# Minibinder substitutions against ribosomal protein bS20

The target is small ribosomal subunit protein bS20 from an unclassified Candidatus Omnitrophota bacterium.

Target sequence: MPNTRSAYRQLKKSRKRAQRNKAVRSELKTRIKKMKKLLAENKLQEAEEYFRIVEKRLMQAASKNIIHKNKASRHISRLHTLLNQARNPSTN

Starting binder, 94 residues: SDEEDIKEALEDFEEALKELEKMEAKGENPEETREAIRYTKRAIELVEAGKYDEAIDEVIELVKHLKKYGFSSLVPRLAYIGVFLVAMFLILQD

Backbone model:
Amino acid sequence: MPNTRSAYRQLKKSRKRAQRNKAVRSELKTRIKKMKKLLAENKLQEAEEYFRIVEKRLMQAASKNIIHKNKASRHISRLHTLLNQARNPSTN
Amino acid sequence: SDEEDIKEALEDFEEALKELEKMEAKGENPEETREAIRYTKRAIELVEAGKYDEAIDEVIELVKHLKKYGFSSLVPRLAYIGVFLVAMFLILQD
């Protein structure tokens, strides 16, 4: 028979992570919605401040949810690329 | 929930697609606009199939294409969809 105490422990850790992630998801959805609104109103400088907040929050969340170092590095790199492009929409 | 997050991402893609289709109808940069539409539709298809890793790669290429050919007003919009996908489906998993 598999070890049910170990299975219970893994389930409890997974549920705690999911609850934390739900709170961060809700916060990020709100901030992304505001950034979209600022961009639609052509308020690029105000949107820049929210870009920095979103980036910091995502990097903090990534460090807490990293299962594999190589996967985390790739996701963080792609996040940086997308955020930099959002802040610099014209050709560099 | 994942289902709600997927729906939000797809709605954002559809809004961007509508803007691209308006640009196509005006005849501005027709080949570059058509290619951007193809990238956007492919990203939508990948999201619907649950292939978020591949969808994010398509968005990155789409944003590179948009910057290269001067679609600067669309770049932040598409880039934010990519940020949303990475955050919700690769970093902030259930």

All structures and binding outcomes here come from computed models of the complex, and none is measured.

## Step 1: G82A

Once G82A is made, the binder is predicted to grip the target more loosely than the starting design does. G82, in binder helix 4, only grazes target L82, and alanine makes similarly faint contact with target L79. The binder shifts, gaining some hydrophobic contacts but losing those of its V75 and P76 with target P89 and of its I56 with target R78. There may be too little room here even for a methyl group. The starting design remains the parent sequence.

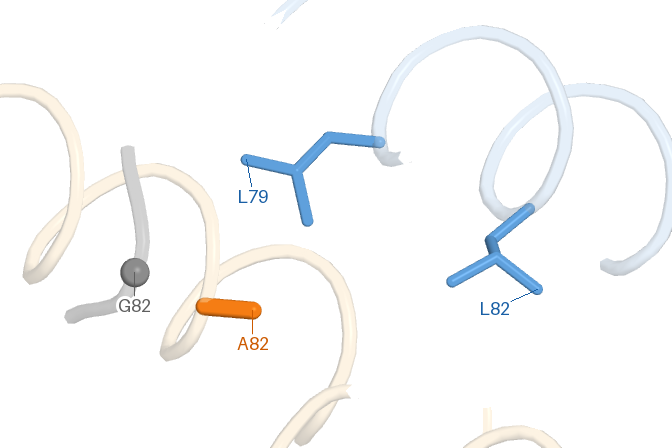
G82A beside target L79 and L82, with the old side chain in gray, the new one in orange and target residues in blue. In every panel, a dashed line is a polar contact in that particular model; a bond that most other predictions lack is treated as absent in the text.

## Step 2: I60Y

The next substitution, I60Y, hurts predicted binding. I60, in binder helix 3, lies against target R78 and L82, and tyrosine touches the same residues. However, the binder moves, and its D53 and I56 both lose hold of R78, including a salt bridge from D53. The larger ring probably fits only at its neighbors' expense, so I60 stays.

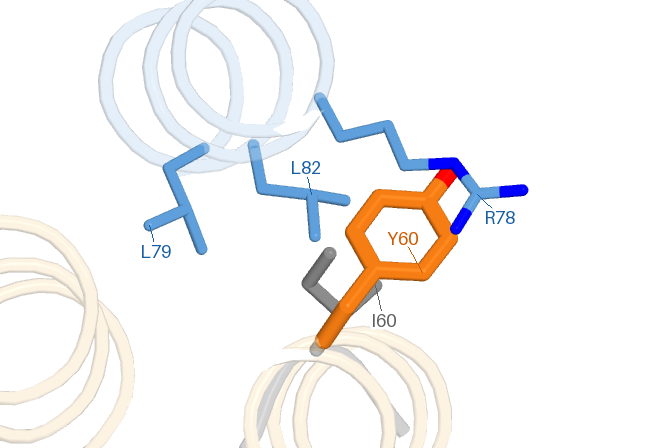
I60Y with target R78, L79 and L82.

## Step 3: D57T

Following D57T, predicted binding is essentially unaltered. D57, in binder helix 3, forms salt bridges with target R74 and R78, whereas neutral threonine keeps only a hydrogen bond to R78. New contacts elsewhere, such as a hydrogen bond from binder Y80 to target E48, may compensate. The charge may also be partly redundant, since binder D53 pairs with the same arginines. The parent sequence keeps D57.

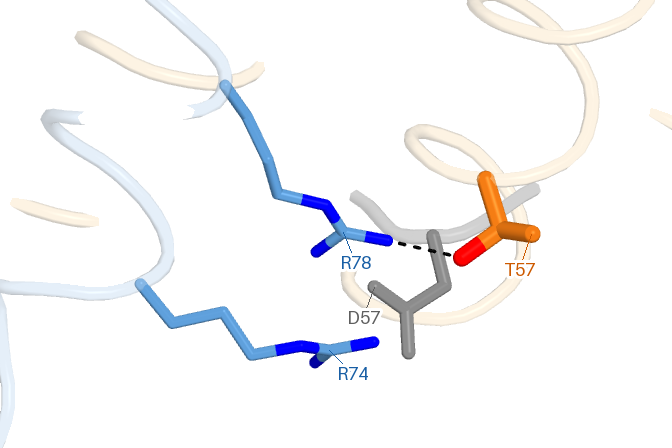
D57T with target R74 and R78.

## Step 4: F89D

Following F89D, the modelled complex shows greatly improved binding. F89, in binder helix 4, has no consistent contact with the target. Aspartate forms a salt bridge and a backbone hydrogen bond with target K71, and both rests against and hydrogen-bonds to target H75. A short acidic side chain suits this basic, polar patch, which likely explains much of the gain.

The binder also settles into a new position. Its D2 and D5 gain salt bridges to target K29 and K33, respectively, and its Y80 hydrogen-bonds to the backbone of target L39, while its D12 loses a salt bridge to target K36. The F89D variant becomes the parent sequence.

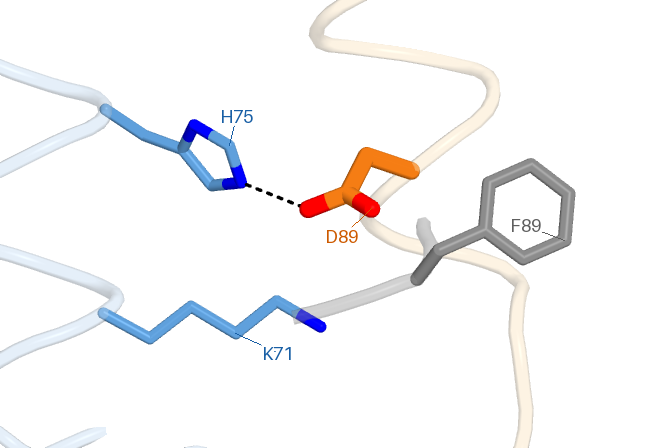
F89D with target K71 and H75.

## Step 5: L90D

For the L90D variant, the predicted affinity holds steady. L90, in binder helix 4, touches target L58 and H75, but aspartate finds no lasting partner. Elsewhere, binder K67 gains a hydrogen bond to the backbone of target N84, and binder D5 loses its salt bridge to target K29. The leucine's contacts appear dispensable, and an acid with no partner seems to add nothing. L90 is retained.

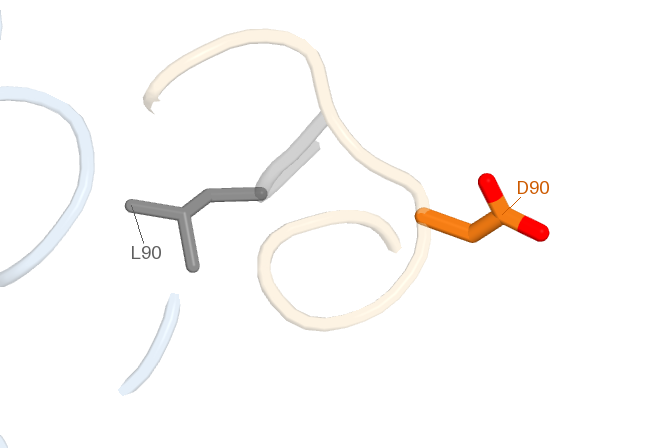
L90D, with the old binder laid onto the new pose and no target residue near enough to be drawn.

## Step 6: A87W

Once A87W is made, the binder is expected to hold the target far more loosely than the parent sequence does. A87, in binder helix 4, sits against target K29 and I32. Tryptophan keeps I32 and reaches target F51, V54 and L79, but binder V83 loses contact with target K36, and binder Y80 loses its hydrogen bond to target L39. Although the new partners are hydrophobic, the bulky ring may keep the helix from seating closely. The substitution is dropped.

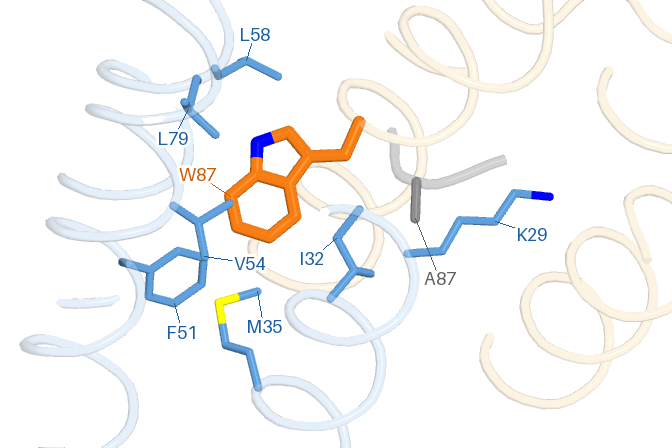
A87W among target K29, I32, F51, V54 and L79.

## Step 7: G82M

Next comes G82M, which severely hurts predicted binding. Where glycine just brushes target L82, methionine presses against both R78 and L82. Binder I60 loses its own contact with L82, and binder K67 and V75 come away from target P89. Together with the alanine result, this suggests that a side chain here intrudes on space the interface needs. G82 stays.

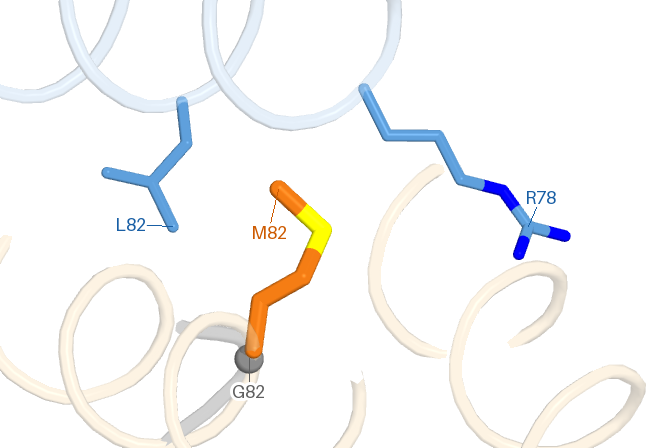
G82M with target R78 and L82.

## Step 8: D53E

Following D53E, computed binding is reduced. D53, in binder helix 3, forms salt bridges with target R74 and R78 and a backbone hydrogen bond with R78. Glutamate preserves the salt bridges and leans on R78, but lacks the hydrogen bond. Binder D57 also loses its salt bridge to R74, and binder D89 its backbone hydrogen bond to target K71. The charge is unchanged, so the extra length probably disturbs this polar network. D53 is kept.

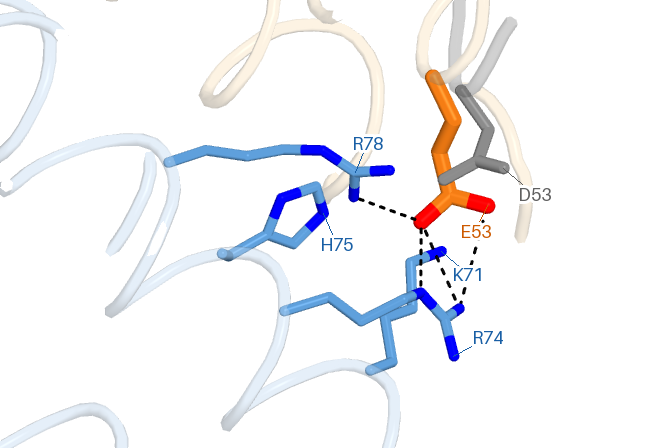
D53E with target K71, R74, H75 and R78.

## Step 9: D5L

Following D5L, the complex shows impaired binding in the model. D5, in binder helix 1, forms salt bridges with target K29 and K33, while leucine merely lies against K29. Salt bridges appear from binder D12 to target K36 and from binder D94 to target R25, but binder D57 loses its link to target R74. Nonpolar contact seems a poor replacement for charge pairing beside these lysines, and D5 remains.

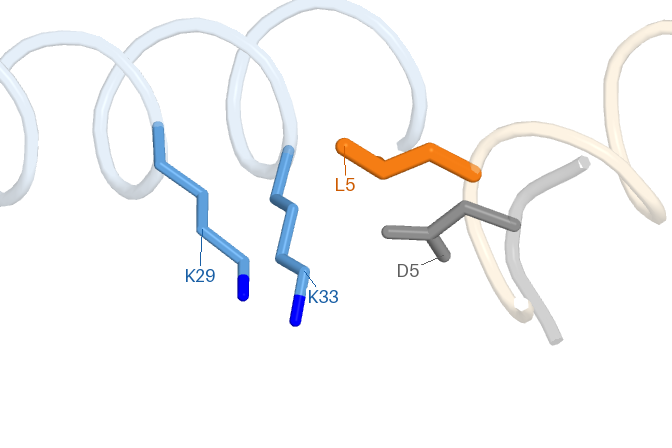
D5L with target K29 and K33.

## Step 10: A87V

For the A87V variant, the predicted affinity declines sharply. Valine keeps alanine's contact with target I32 but loses K29. Binder V83 again parts from target K36, and binder K67 loses a hydrogen bond to the backbone of target N88. Since both a modest and a large increase in size fare badly, this position probably needs a small side chain. The parent sequence keeps A87.

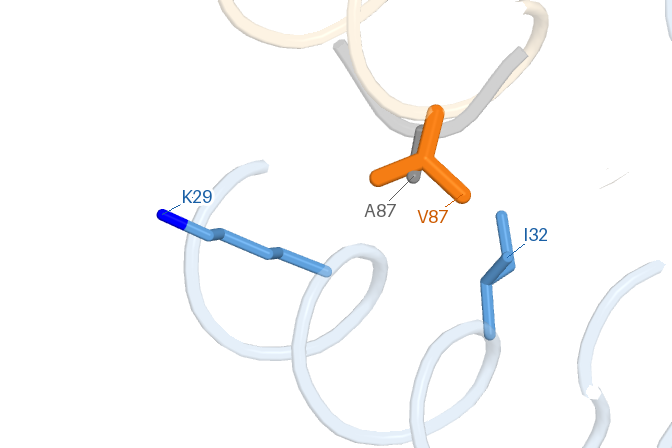
A87V with target K29 and I32.

## Step 11: V86L

Once V86L is made, the modelled grip on the target is much looser than that of the parent sequence. V86, in binder helix 4, nestles against target H75 and L79. Leucine keeps both and also reaches target R78, but binder K67 and V75 lose contact with target P89. The longer side chain may lever the binder away from that end of the site. V86 is retained.

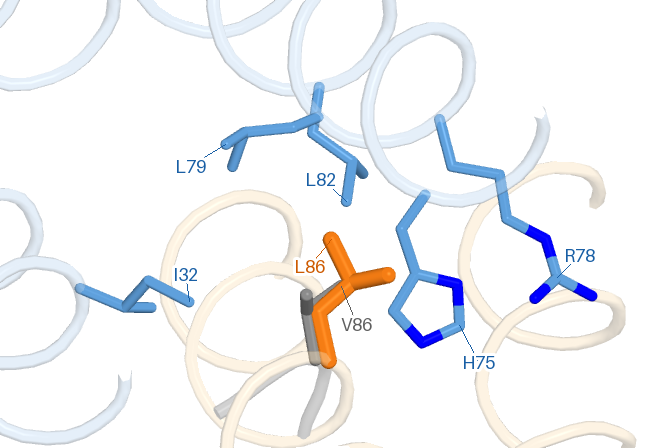
V86L with target H75, R78 and L79.

## Step 12: D2I

Turning to D2I, this substitution hurts predicted binding. D2, near the start of binder helix 1, forms a salt bridge with target K29, and isoleucine makes no stable contact in its place. Binder Q93 gains a contact with target K71, apparently too little to compensate. As at binder position 5, an acid seems to suit the lysine-rich surface better than a hydrophobic residue, so D2 stays.

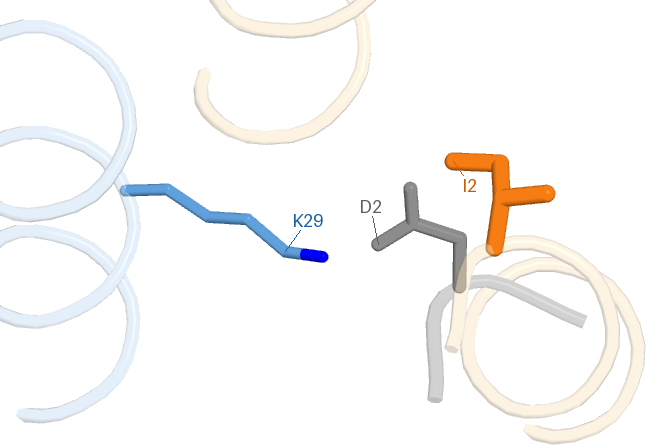
D2I with target K29.

## Step 13: I60V

Following I60V, binding is predicted to weaken. The shorter valine still touches target L82 but no longer reaches R78. Binder V75 and A79 also lose contact with target P89 and A86, respectively. With both tyrosine and valine doing worse, isoleucine appears to be a good size for spanning R78 and L82 without crowding them, and it is kept.

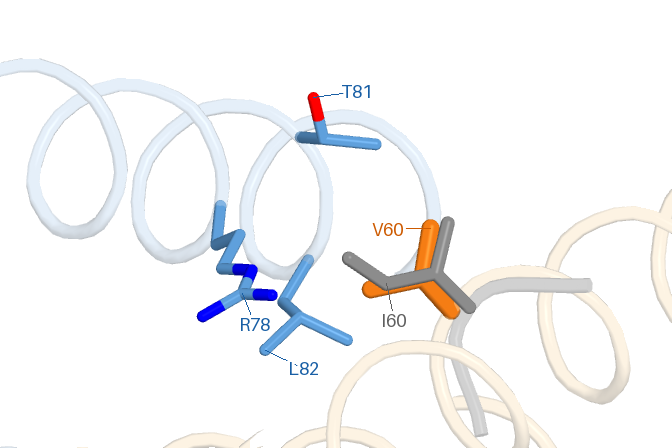
I60V with target R78, T81 and L82.

## Step 14: V86T

Following V86T, the predicted complex shows severely impaired binding. Threonine touches target H75 and L79 just as valine does, and nothing is lost elsewhere, so the contacts alone do not explain the drop. Threonine has nearly the shape of valine but swaps a methyl for a hydroxyl, which may be costly to bury beside L79. Taken with the leucine result, this suggests a need for both compact shape and nonpolar character. V86 remains.

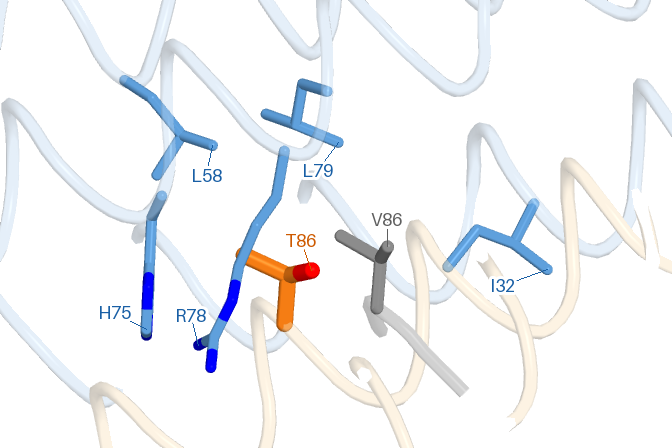
V86T with target I32, L58, H75, R78 and L79.

## Step 15: Y80P

For the Y80P variant, the predicted affinity improves. Y80, in binder helix 4, lies against target K36, L39 and A40 and hydrogen-bonds to the backbone of L39. Proline gives up that bond but touches the same residues. Binder D2 gains a salt bridge to target K33, binder K64 meets target Q85, and binder K67 hydrogen-bonds to the backbone of target N84. Some contacts disappear, including the salt bridge from binder D5 to target K29.

Proline usually disrupts a helix, and the contacts give no clear reason for the gain. Its compact ring may allow a closer approach, or it may adjust the path of the helix. Y80P joins F89D in the parent sequence.

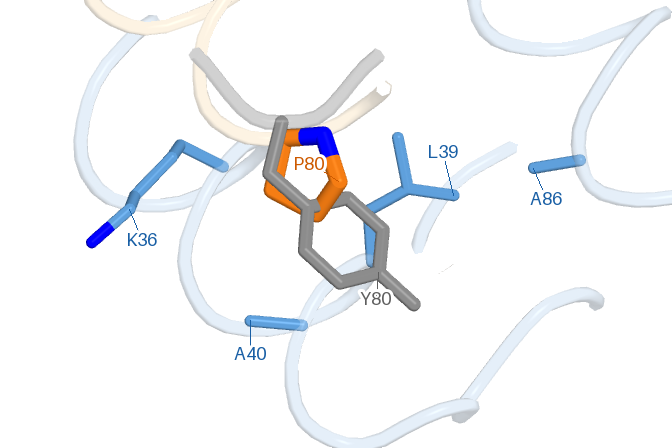
Y80P with target K36, L39 and A40.

## Step 16: K67R

Once K67R is made, the binder is expected to grip the target about as tightly as the parent sequence does. K67, in binder helix 3, hydrogen-bonds to the backbone of target N84, Q85 and N88 and lies along Q85, N88 and P89. Arginine loses N88 but retains the rest. Either long, basic side chain seems able to serve as a donor to the backbone carbonyls at the end of this target helix. K67 is kept.

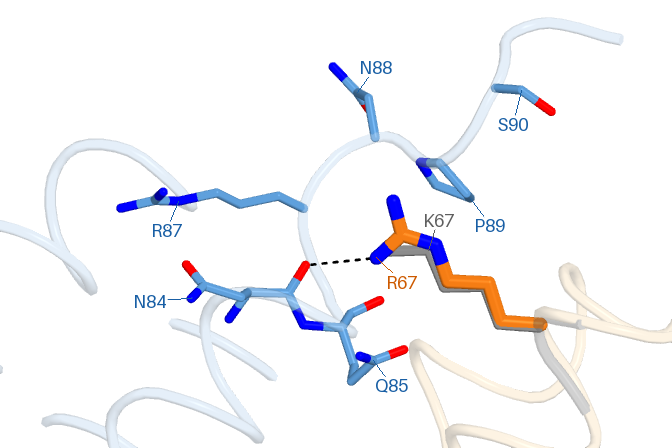
K67R with target N84, Q85, N88 and P89.

## Final design: F89D and Y80P

The best design overall carries F89D and Y80P. It is predicted to bind far better than the starting design, and its interface is modelled with confidence.

Final sequence: SDEEDIKEALEDFEEALKELEKMEAKGENPEETREAIRYTKRAIELVEAGKYDEAIDEVIELVKHLKKYGFSSLVPRLAPIGVFLVAMDLILQD

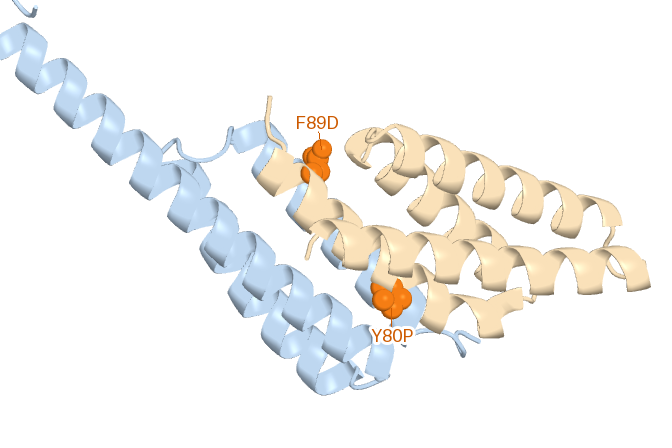
The whole final complex, with the target in pale blue, the binder in pale orange and the side chains changed by F89D and Y80P as orange spheres.

## What the predictions favor against bS20

The predictions favor a closely fitted helix 4 with acidic residues around it. The largest gain comes from aspartate at binder position 89, facing target K71 and H75. Binder D2 and D5 suit target K29 and K33, and binder D53 suits target R74 and R78 better than the longer glutamate does. Charge appears useful only in particular places, since removing it at binder position 57 or adding it at 90 changes little.

The nonpolar contacts call for modest sizes. The favored binder residues are glycine at 82 beside target L82, valine at 86 against target H75 and L79, alanine at 87 against target K29 and I32, and isoleucine at 60 across target R78 and L82. Proline is preferred to tyrosine at binder position 80, next to target K36, L39 and A40, while lysine and arginine do about equally well at 67.

The changes to avoid are extra bulk at binder positions 82, 86 and 87, a polar side chain at 86, a larger or smaller one at 60, and hydrophobic replacements for the acids at 2 and 5. In these models, a side chain that touches more of the target often weakens binding, probably because it displaces contacts elsewhere.